# A minibinder against 3-dehydroquinate dehydratase

A phenylalanine flanked by glutamates and arginines stood out on the target, 3-dehydroquinate dehydratase, as a hydrophobic ring in a highly charged stretch.

Target sequence: MTTVLVLNGPNLDRLGRREPEIYGSTTYDDLVTLVETQATELGMTAVVRQSNSEGQLLEWLHHAADAGDPVILNAGALTHTSIALRDACAELKAPLIEVHISNVHAREEFRHHSYLSGVATGVIVGLGIQGYLLALRYLATLETTLDQP

Starting minibinder, 94 residues: SSEEEEEYGNYLSLNDKEIEKELKEARKILEKMSLKQLRRDYLDTKDDYEFMKEYYKEEKDKMSEKEKKRNKNIIKLYSKLMKEIEKAIKRKEQ

Predicted structure:
Amino acid sequence: MTTVLVLNGPNLDRLGRREPEIYGSTTYDDLVTLVETQATELGMTAVVRQSNSEGQLLEWLHHAADAGDPVILNAGALTHTSIALRDACAELKAPLIEVHISNVHAREEFRHHSYLSGVATGVIVGLGIQGYLLALRYLATLETTLDQP
Amino acid sequence: SSEEEEEYGNYLSLNDKEIEKELKEARKILEKMSLKQLRRDYLDTKDDYEFMKEYYKEEKDKMSEKEKKRNKNIIKLYSKLMKEIEKAIKRKEQ
Repeated sequence: MTTVLVLNGPNLDRLGRREPEIYGSTTYDDLVTLVETQATELGMTAVVRQSNSEGQLLEWLHHAADAGDPVILNAGALTHTSIALRDACAELKAPLIEVHISNVHAREEFRHHSYLSGVATGVIVGLGIQGYLLALRYLATLETTLDQP
Repeated sequence: SSEEEEEYGNYLSLNDKEIEKELKEARKILEKMSLKQLRRDYLDTKDDYEFMKEYYKEEKDKMSEKEKKRNKNIIKLYSKLMKEIEKAIKRKEQ
């Protein structure tokens, strides 16, 4: 059973708890439940983590690289600012899917640029929480090829 | 690494001139946003601003001088962008 690391960067723990008329009412805990449930239904195990600390995210990415685990990453503001995260992502041996809840391309130009997307397997933007579930579905299609010689 | 800087745009070498260019382009995008989009953009930018200030405070002793300058300029960009978004919201509420 494939373990998928689902990493969430700064402020993602505020999801659904702040200004629900603007952000919607799905909480971070709801996100965790949806991702874990969907992964189990697809025959995978999702390990969902969130931190506002770059150092903590780096440690988790290093462990995923060592374990050969695929990663789904929403790095929040660190997407546009952290070369260290890019370097850690480049060490991954399994697919990396970058996810953004909003469509960053419909926002300010500096948000269009990601240090991560050049090393990611794919990028999903603008599909809300469904972006995480779609990333899981994609990874499930690869499960038989991840371990084959 | 200068190829990486060009590939990833302004973030590797952000300076005051580049900040003003970003703000000029941002004004065009903000004019097209709905009030709901503007309010979301403001709150996201405020959260990012507050995060980056704390990040810099906690990590600056581990940064090179180039990294310090880049991070301070990112914080400056967020601060100025919040003001631009507030102006756009005010215009939409008229």

All structures and binding outcomes here were predicted by computer, and none was measured. A script chose the replacements and made each mutant from the current lead, the best design up to that point. Target residues are labelled as such, and all others belong to the binder.

At the start, binder helix 3 presented aspartates to target arginines and laid F51 against target P10, A77 and L78. Helices 2 and 4 both reached the phenylalanine, target F110.

## The acidic face of helix 3 and its flanks

The first mutant combined L30F and D47E. L30 had grazed target E108, and D47 had formed salt bridges with target R14 and R18. The pair's predicted effect was to leave binding about as it was. F30 rested against target E108, while E47 kept a backbone hydrogen bond to target N11 but lost the bridges. A gain may have offset a loss, and the starting design stayed.

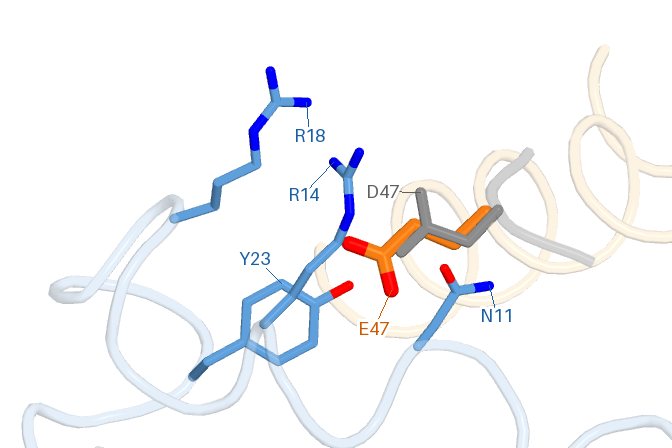
D47E beside target N11, R14, R18 and Y23, with the old side chain gray, the new one orange and target residues blue. These views use one predicted model apiece and draw its polar contacts as dashes; only those that persist from model to model count as bonds in the text.

Next came Y11L, R40V, D41K and R70M. Y11 had touched target F110, R40 had lain against target I22 and Y23, D41 had bridged target R107 and R111, and R70 had brushed target I83. Affinity was estimated to be far below the current lead's. No reliable bound arrangement emerged. A lysine facing arginines plausibly caused repulsion, although D41K was not tested alone.

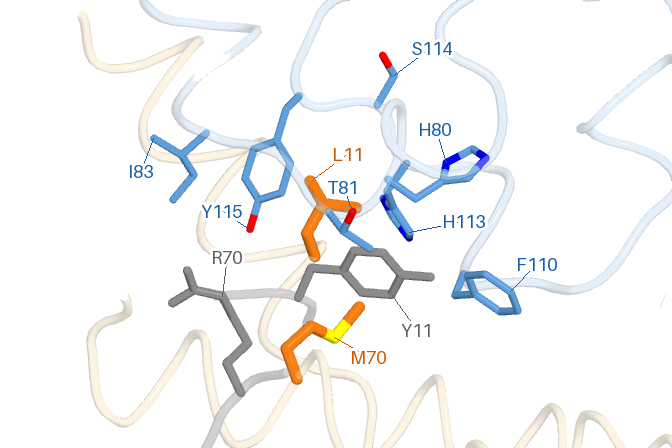
Y11L and R70M, with target H80, I83, F110, H113 and Y115.

R40M and L81A altered side chains that met target I22 and Y23, and target E108 and F110, respectively. In the model, this mutant seemed to bind about as strongly as the current lead, and it was not kept. M40 preserved the packing and A81 still reached target F110, suggesting that nonpolar contact sufficed at both positions.

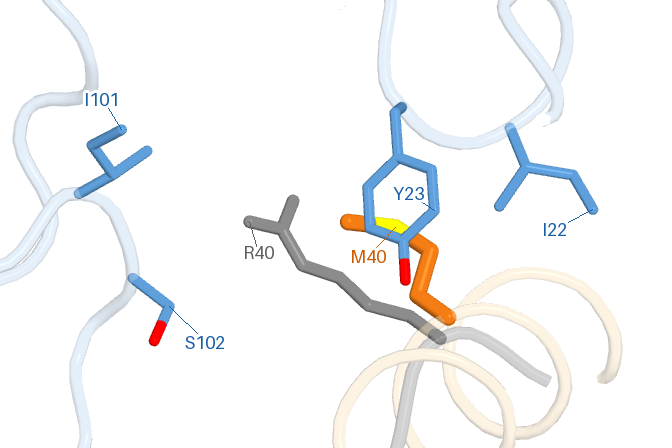
R40M near target I22, Y23, I101 and S102.

E22T, D41L, T45V and R70K were made together. E22 had hydrogen-bonded to the backbone of target F110, D41 and T45 had both engaged target R111, and R70 had skimmed target I83. The set seemed to diminish predicted affinity. The binder shifted, with T22 and K70 bonding to target H113, while D44 lost its hydrogen bonds to target Y23. Removing the D41 salt bridges may have loosened helix 3.

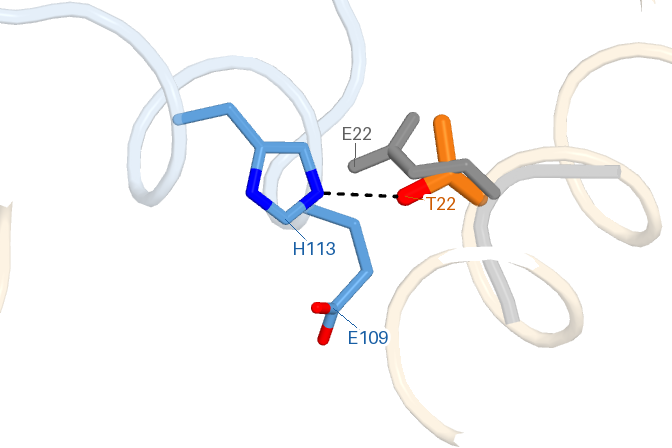
E22T with target E109 and H113, the old binder laid onto the new pose.

Y8F and M33W followed. Y8 had leaned on target R86 and Y115, and M33 on target R107. Their computed effect was to leave binding much the same, so neither was adopted. F8 stayed on target Y115 and W33 on target R107, which I29 no longer packed against. The new rings apparently offered little beyond the existing contacts.

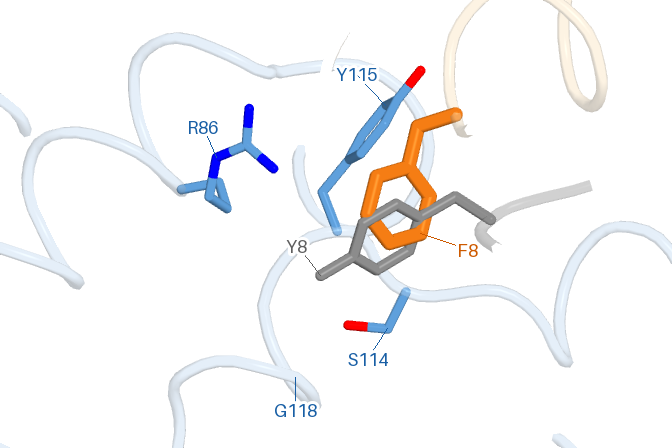
Y8F beside target R86, S114 and Y115.

## Around target E108, F110 and I83

L30Y was paired with I74L. L30 had only just reached target E108, and I74 had rested on target T81. Estimated affinity was higher than the current lead's, and both replacements were carried forward. Y30 packed against target E108 and hydrogen-bonded to it, L74 met target F110, and N71 bonded to target T81. The hydroxyl, absent from the earlier F30, may have helped, but so may leucine's fit against the target ring.

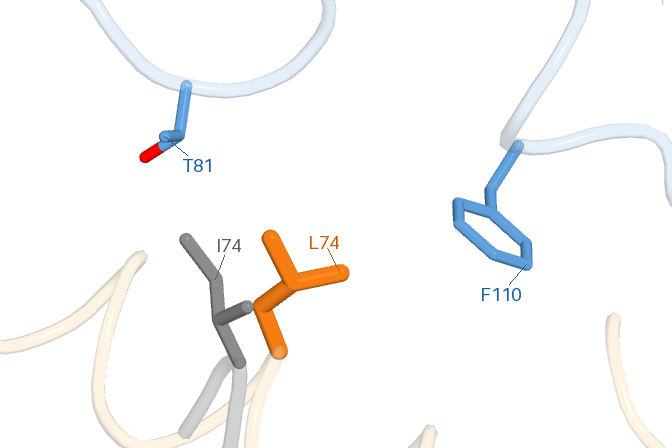
I74L with target T81 and F110.

The next mutant carried Y11T, I29V, D44Y and L77K. Y11 had bonded to the backbone of target E109 and F110, I29 had grazed target R107, D44 had engaged target Y23 and R107, and L77 had touched target F110. It seemed in the model to bind far less strongly than the current lead. T11 merely brushed target Y115, and Y44 lay on target Y23 without the aspartate's hydrogen bonds or salt bridge. Those losses probably outweighed V29's packing against target R107.

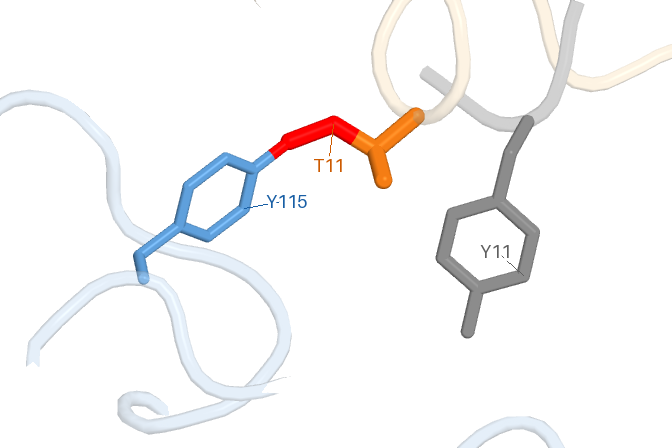
Y11T near target Y115, the old binder superposed on the new pose.

D41E and N71R lengthened two polar side chains. D41 had paired with target R107, and N71 had hydrogen-bonded to target T81. Together they seemed to diminish computed affinity sharply. Yet E41 bridged target R107 and R111, and R71 bonded to the backbone of target T81. Although Y55 left target L78, the contacts did not explain so large a drop.

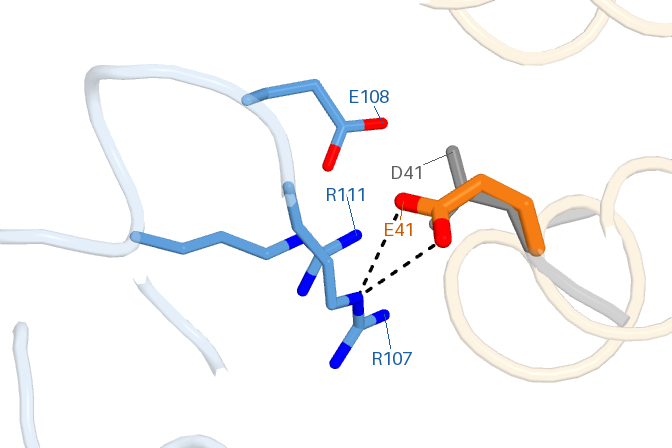
D41E among target R107, E108 and R111.

E7K, L12G, T45V and S64P came as a group. E7 and S64 had lacked steady partners, L12 had touched target Y115, and T45 had bonded to target R111. Their predicted effect was to strengthen binding, and this mutant became the current lead. K7 lay along target I83 and R86 and formed a salt bridge with target D87, while the other new residues made little or no contact. The new charge pair was a plausible contributor, though glycine and proline could also have reshaped their loops.

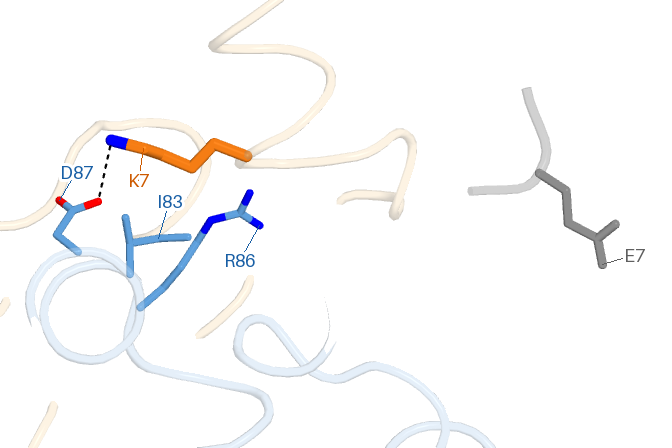
E7K with target I83, R86 and D87, the old binder laid onto the new pose.

## The surface around target P10 and N11

Y11I, E22I, I29Q and F51H were tried next. Y11 had touched target H113, E22 and I29 had bordered target residues 106 to 110, and F51 had covered target P10, A77 and L78. Affinity was estimated to be far lower than the current lead's. The binder moved, H51 hydrogen-bonded to target N11 and N52, and both D41 and D48 lost target R111. New polar contacts apparently could not make up for the lost packing and salt bridges.

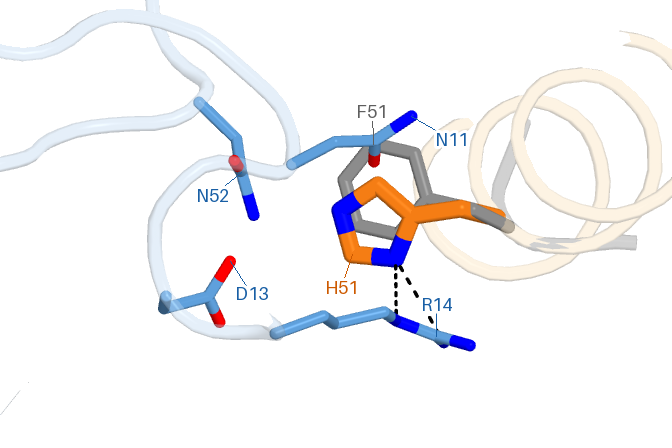
F51H with target N11, D13, R14 and N52, the old binder overlaid on the new pose.

F51I and R70M replaced the ring on that same nonpolar patch and an arginine bonded to the backbone of target H80. As modelled, the mutant seemed to bind far less strongly than the current lead. It could not be placed with confidence. Isoleucine may have been a poor substitute for a flat ring, but R70M, also present in an earlier steep decline, remained a suspect.

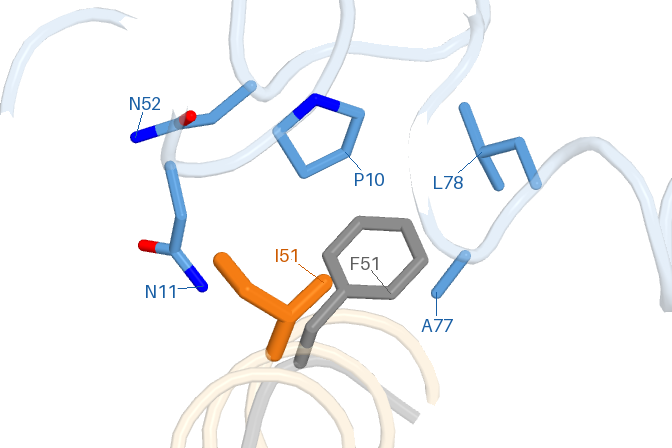
F51I beside target P10, N11, A77 and L78.

Another mutant joined Y11F, L43M, F51N and L74E. Y11, L43 and L74 had contacted target H113, R18 and F110, respectively, and F51 had occupied its patch. The combination seemed to diminish predicted affinity greatly. With no dependable structure to inspect, one likely reason was that polar groups at 51 and 74 suited their hydrophobic partners poorly.

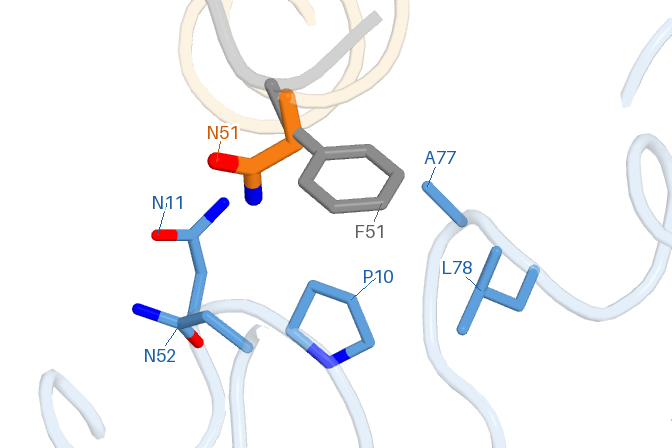
F51N with target P10, A77 and L78, the mutant laid onto the earlier design's pose.

K36Q accompanied D47R. K36 had lightly touched target E21, and D47 had met target N11 and bridged target R18. Their computed effect was to weaken binding. Q36 gained a hydrogen bond to the backbone of target E21, but R47 lost the bridge and put positive charge near target R14. Repulsion probably outweighed the added bond.

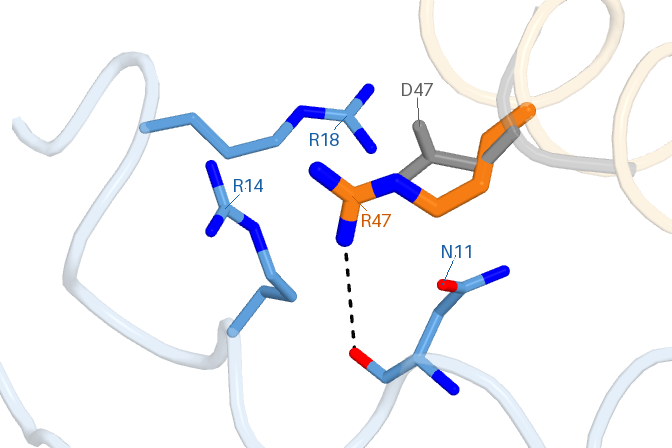
D47R near target N11, R14 and R18.

D44H, D48K, F51Y and Y55F all fell on helix 3. D44 and D48 had bridged target R107 and R111, respectively, both rings had touched target L78, and Y55 had bonded to target E54. Estimated affinity fell far below the current lead's. The binding geometry was unresolved. Losing two acids opposite arginines offered a likely explanation, leaving the effect of either ring change unknown.

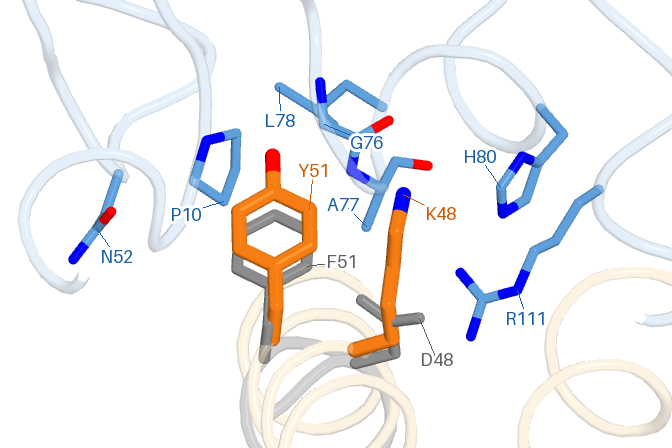
F51Y and D48K with target P10, A77, L78 and R111, the mutant placed on the earlier design's pose.

## The rim at target H113 and the length of helix 3

Y11V and E67V introduced two valines. Y11 had rested on target H113, and E67 had touched target I83 and bonded to its backbone. In the prediction, this mutant seemed to bind more strongly than the current lead, and it took over that role. Both valines kept their packing partners, while P64 reached target I83 and Y55 reached target T81. Smaller nonpolar side chains may have allowed a closer fit, though neither was tested separately.

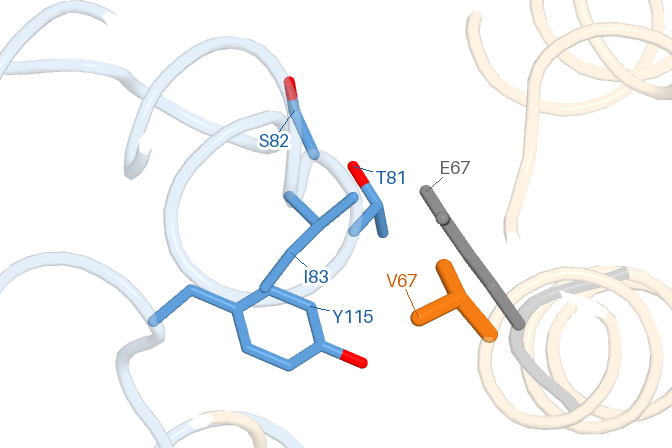
E67V beside target T81, S82, I83 and Y115.

D47E, D48Q, F51H and E59R were then combined. D47 had bridged target R14 and R18, D48 had paired with target R111, F51 had covered its patch, and E59 had sat near the like-charged target E54. The set seemed to diminish modelled affinity severely. No trustworthy complex was obtained. Since D47E had appeared tolerable earlier, suspicion fell more on the lost charge at 48 and the more polar ring at 51.

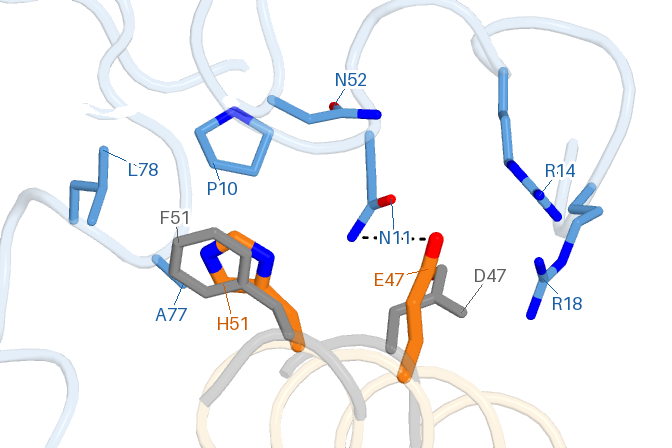
F51H and D47E with target P10, N11, R14, R18 and L78.

V11F came with Y55M. V11 had touched target H113, while Y55 had bonded to target E54 and lain against target L78 and T81. Their predicted effect was to weaken binding greatly. F11 reached target H113 and Y115, but M55 lost the hydrogen bond and only skimmed target L78 and T81. The missing tyrosine may have been costly, or the bulk at 11 may have undone the closer fit.

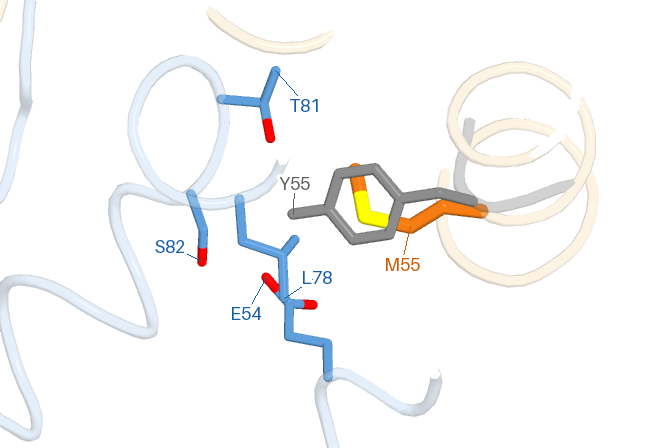
Y55M near target E54, L78, T81 and S82.

R40Y was made alongside F51D. R40 had stretched over target I22 and Y23, and F51 over target P10, A77 and L78. Affinity was estimated to be far lower than the current lead's. Y40 met target E19 instead, and D51 traded the nonpolar contacts for a hydrogen bond to target N11. A carboxylate probably suited that patch badly, although the change at 40 could have shared the cost.

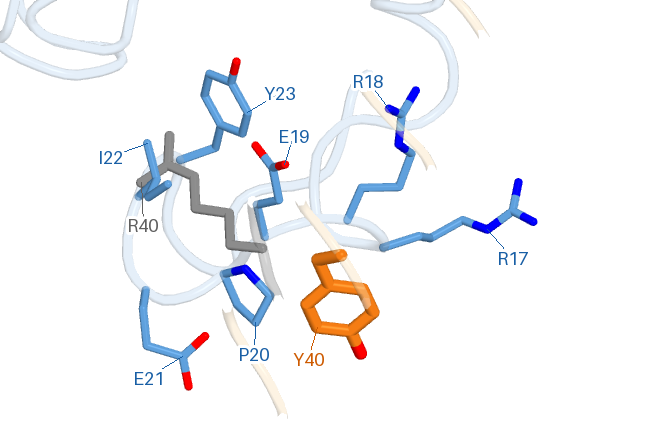
R40Y with target R18, E19, I22 and Y23.

## The whole interface

The best design overall was the mutant that added Y11V and E67V to the retained L30Y, I74L, E7K, L12G, T45V and S64P. Its interface was modelled with confidence, and its predicted binding was far stronger than the starting design's.

Final sequence: SSEEEEKYGNVGSLNDKEIEKELKEARKIYEKMSLKQLRRDYLDVKDDYEFMKEYYKEEKDKMPEKVKKRNKNLIKLYSKLMKEIEKAIKRKEQ

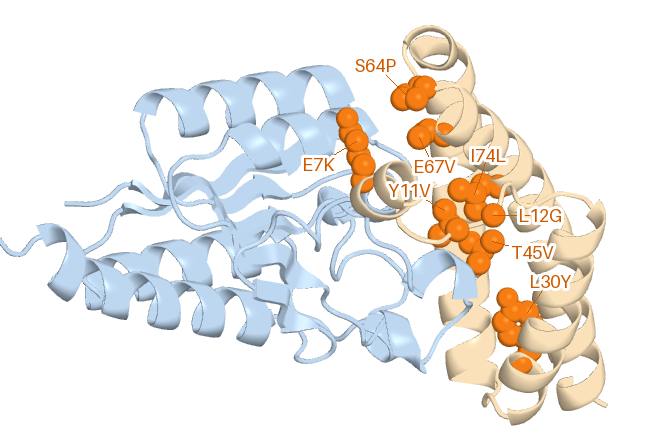
The final complex, with the target pale blue, the binder pale orange and side chains that differ from the start as orange spheres.

The predictions favored an acidic helix 3, with aspartates at 41, 44 and 48 facing target R107 and R111, and an acid at 47 near target R14 and R18. They also favored phenylalanine at 51 against target P10, A77 and L78, and tyrosine at 55 bonded to target E54. Every mutant that replaced either ring fared far worse, though always with other replacements present.

Around that core, the preferred designs had lysine at 7 for target D87, tyrosine at 30 for target E108, leucine at 74 for target F110, and compact valines at 11 and 67 for target H113 and I83. These arrived in groups, so their individual worth remained uncertain. The predictions argued against placing positive charge where acids met the target's arginines, and against giving up hydrophobic packing merely to gain hydrogen bonds.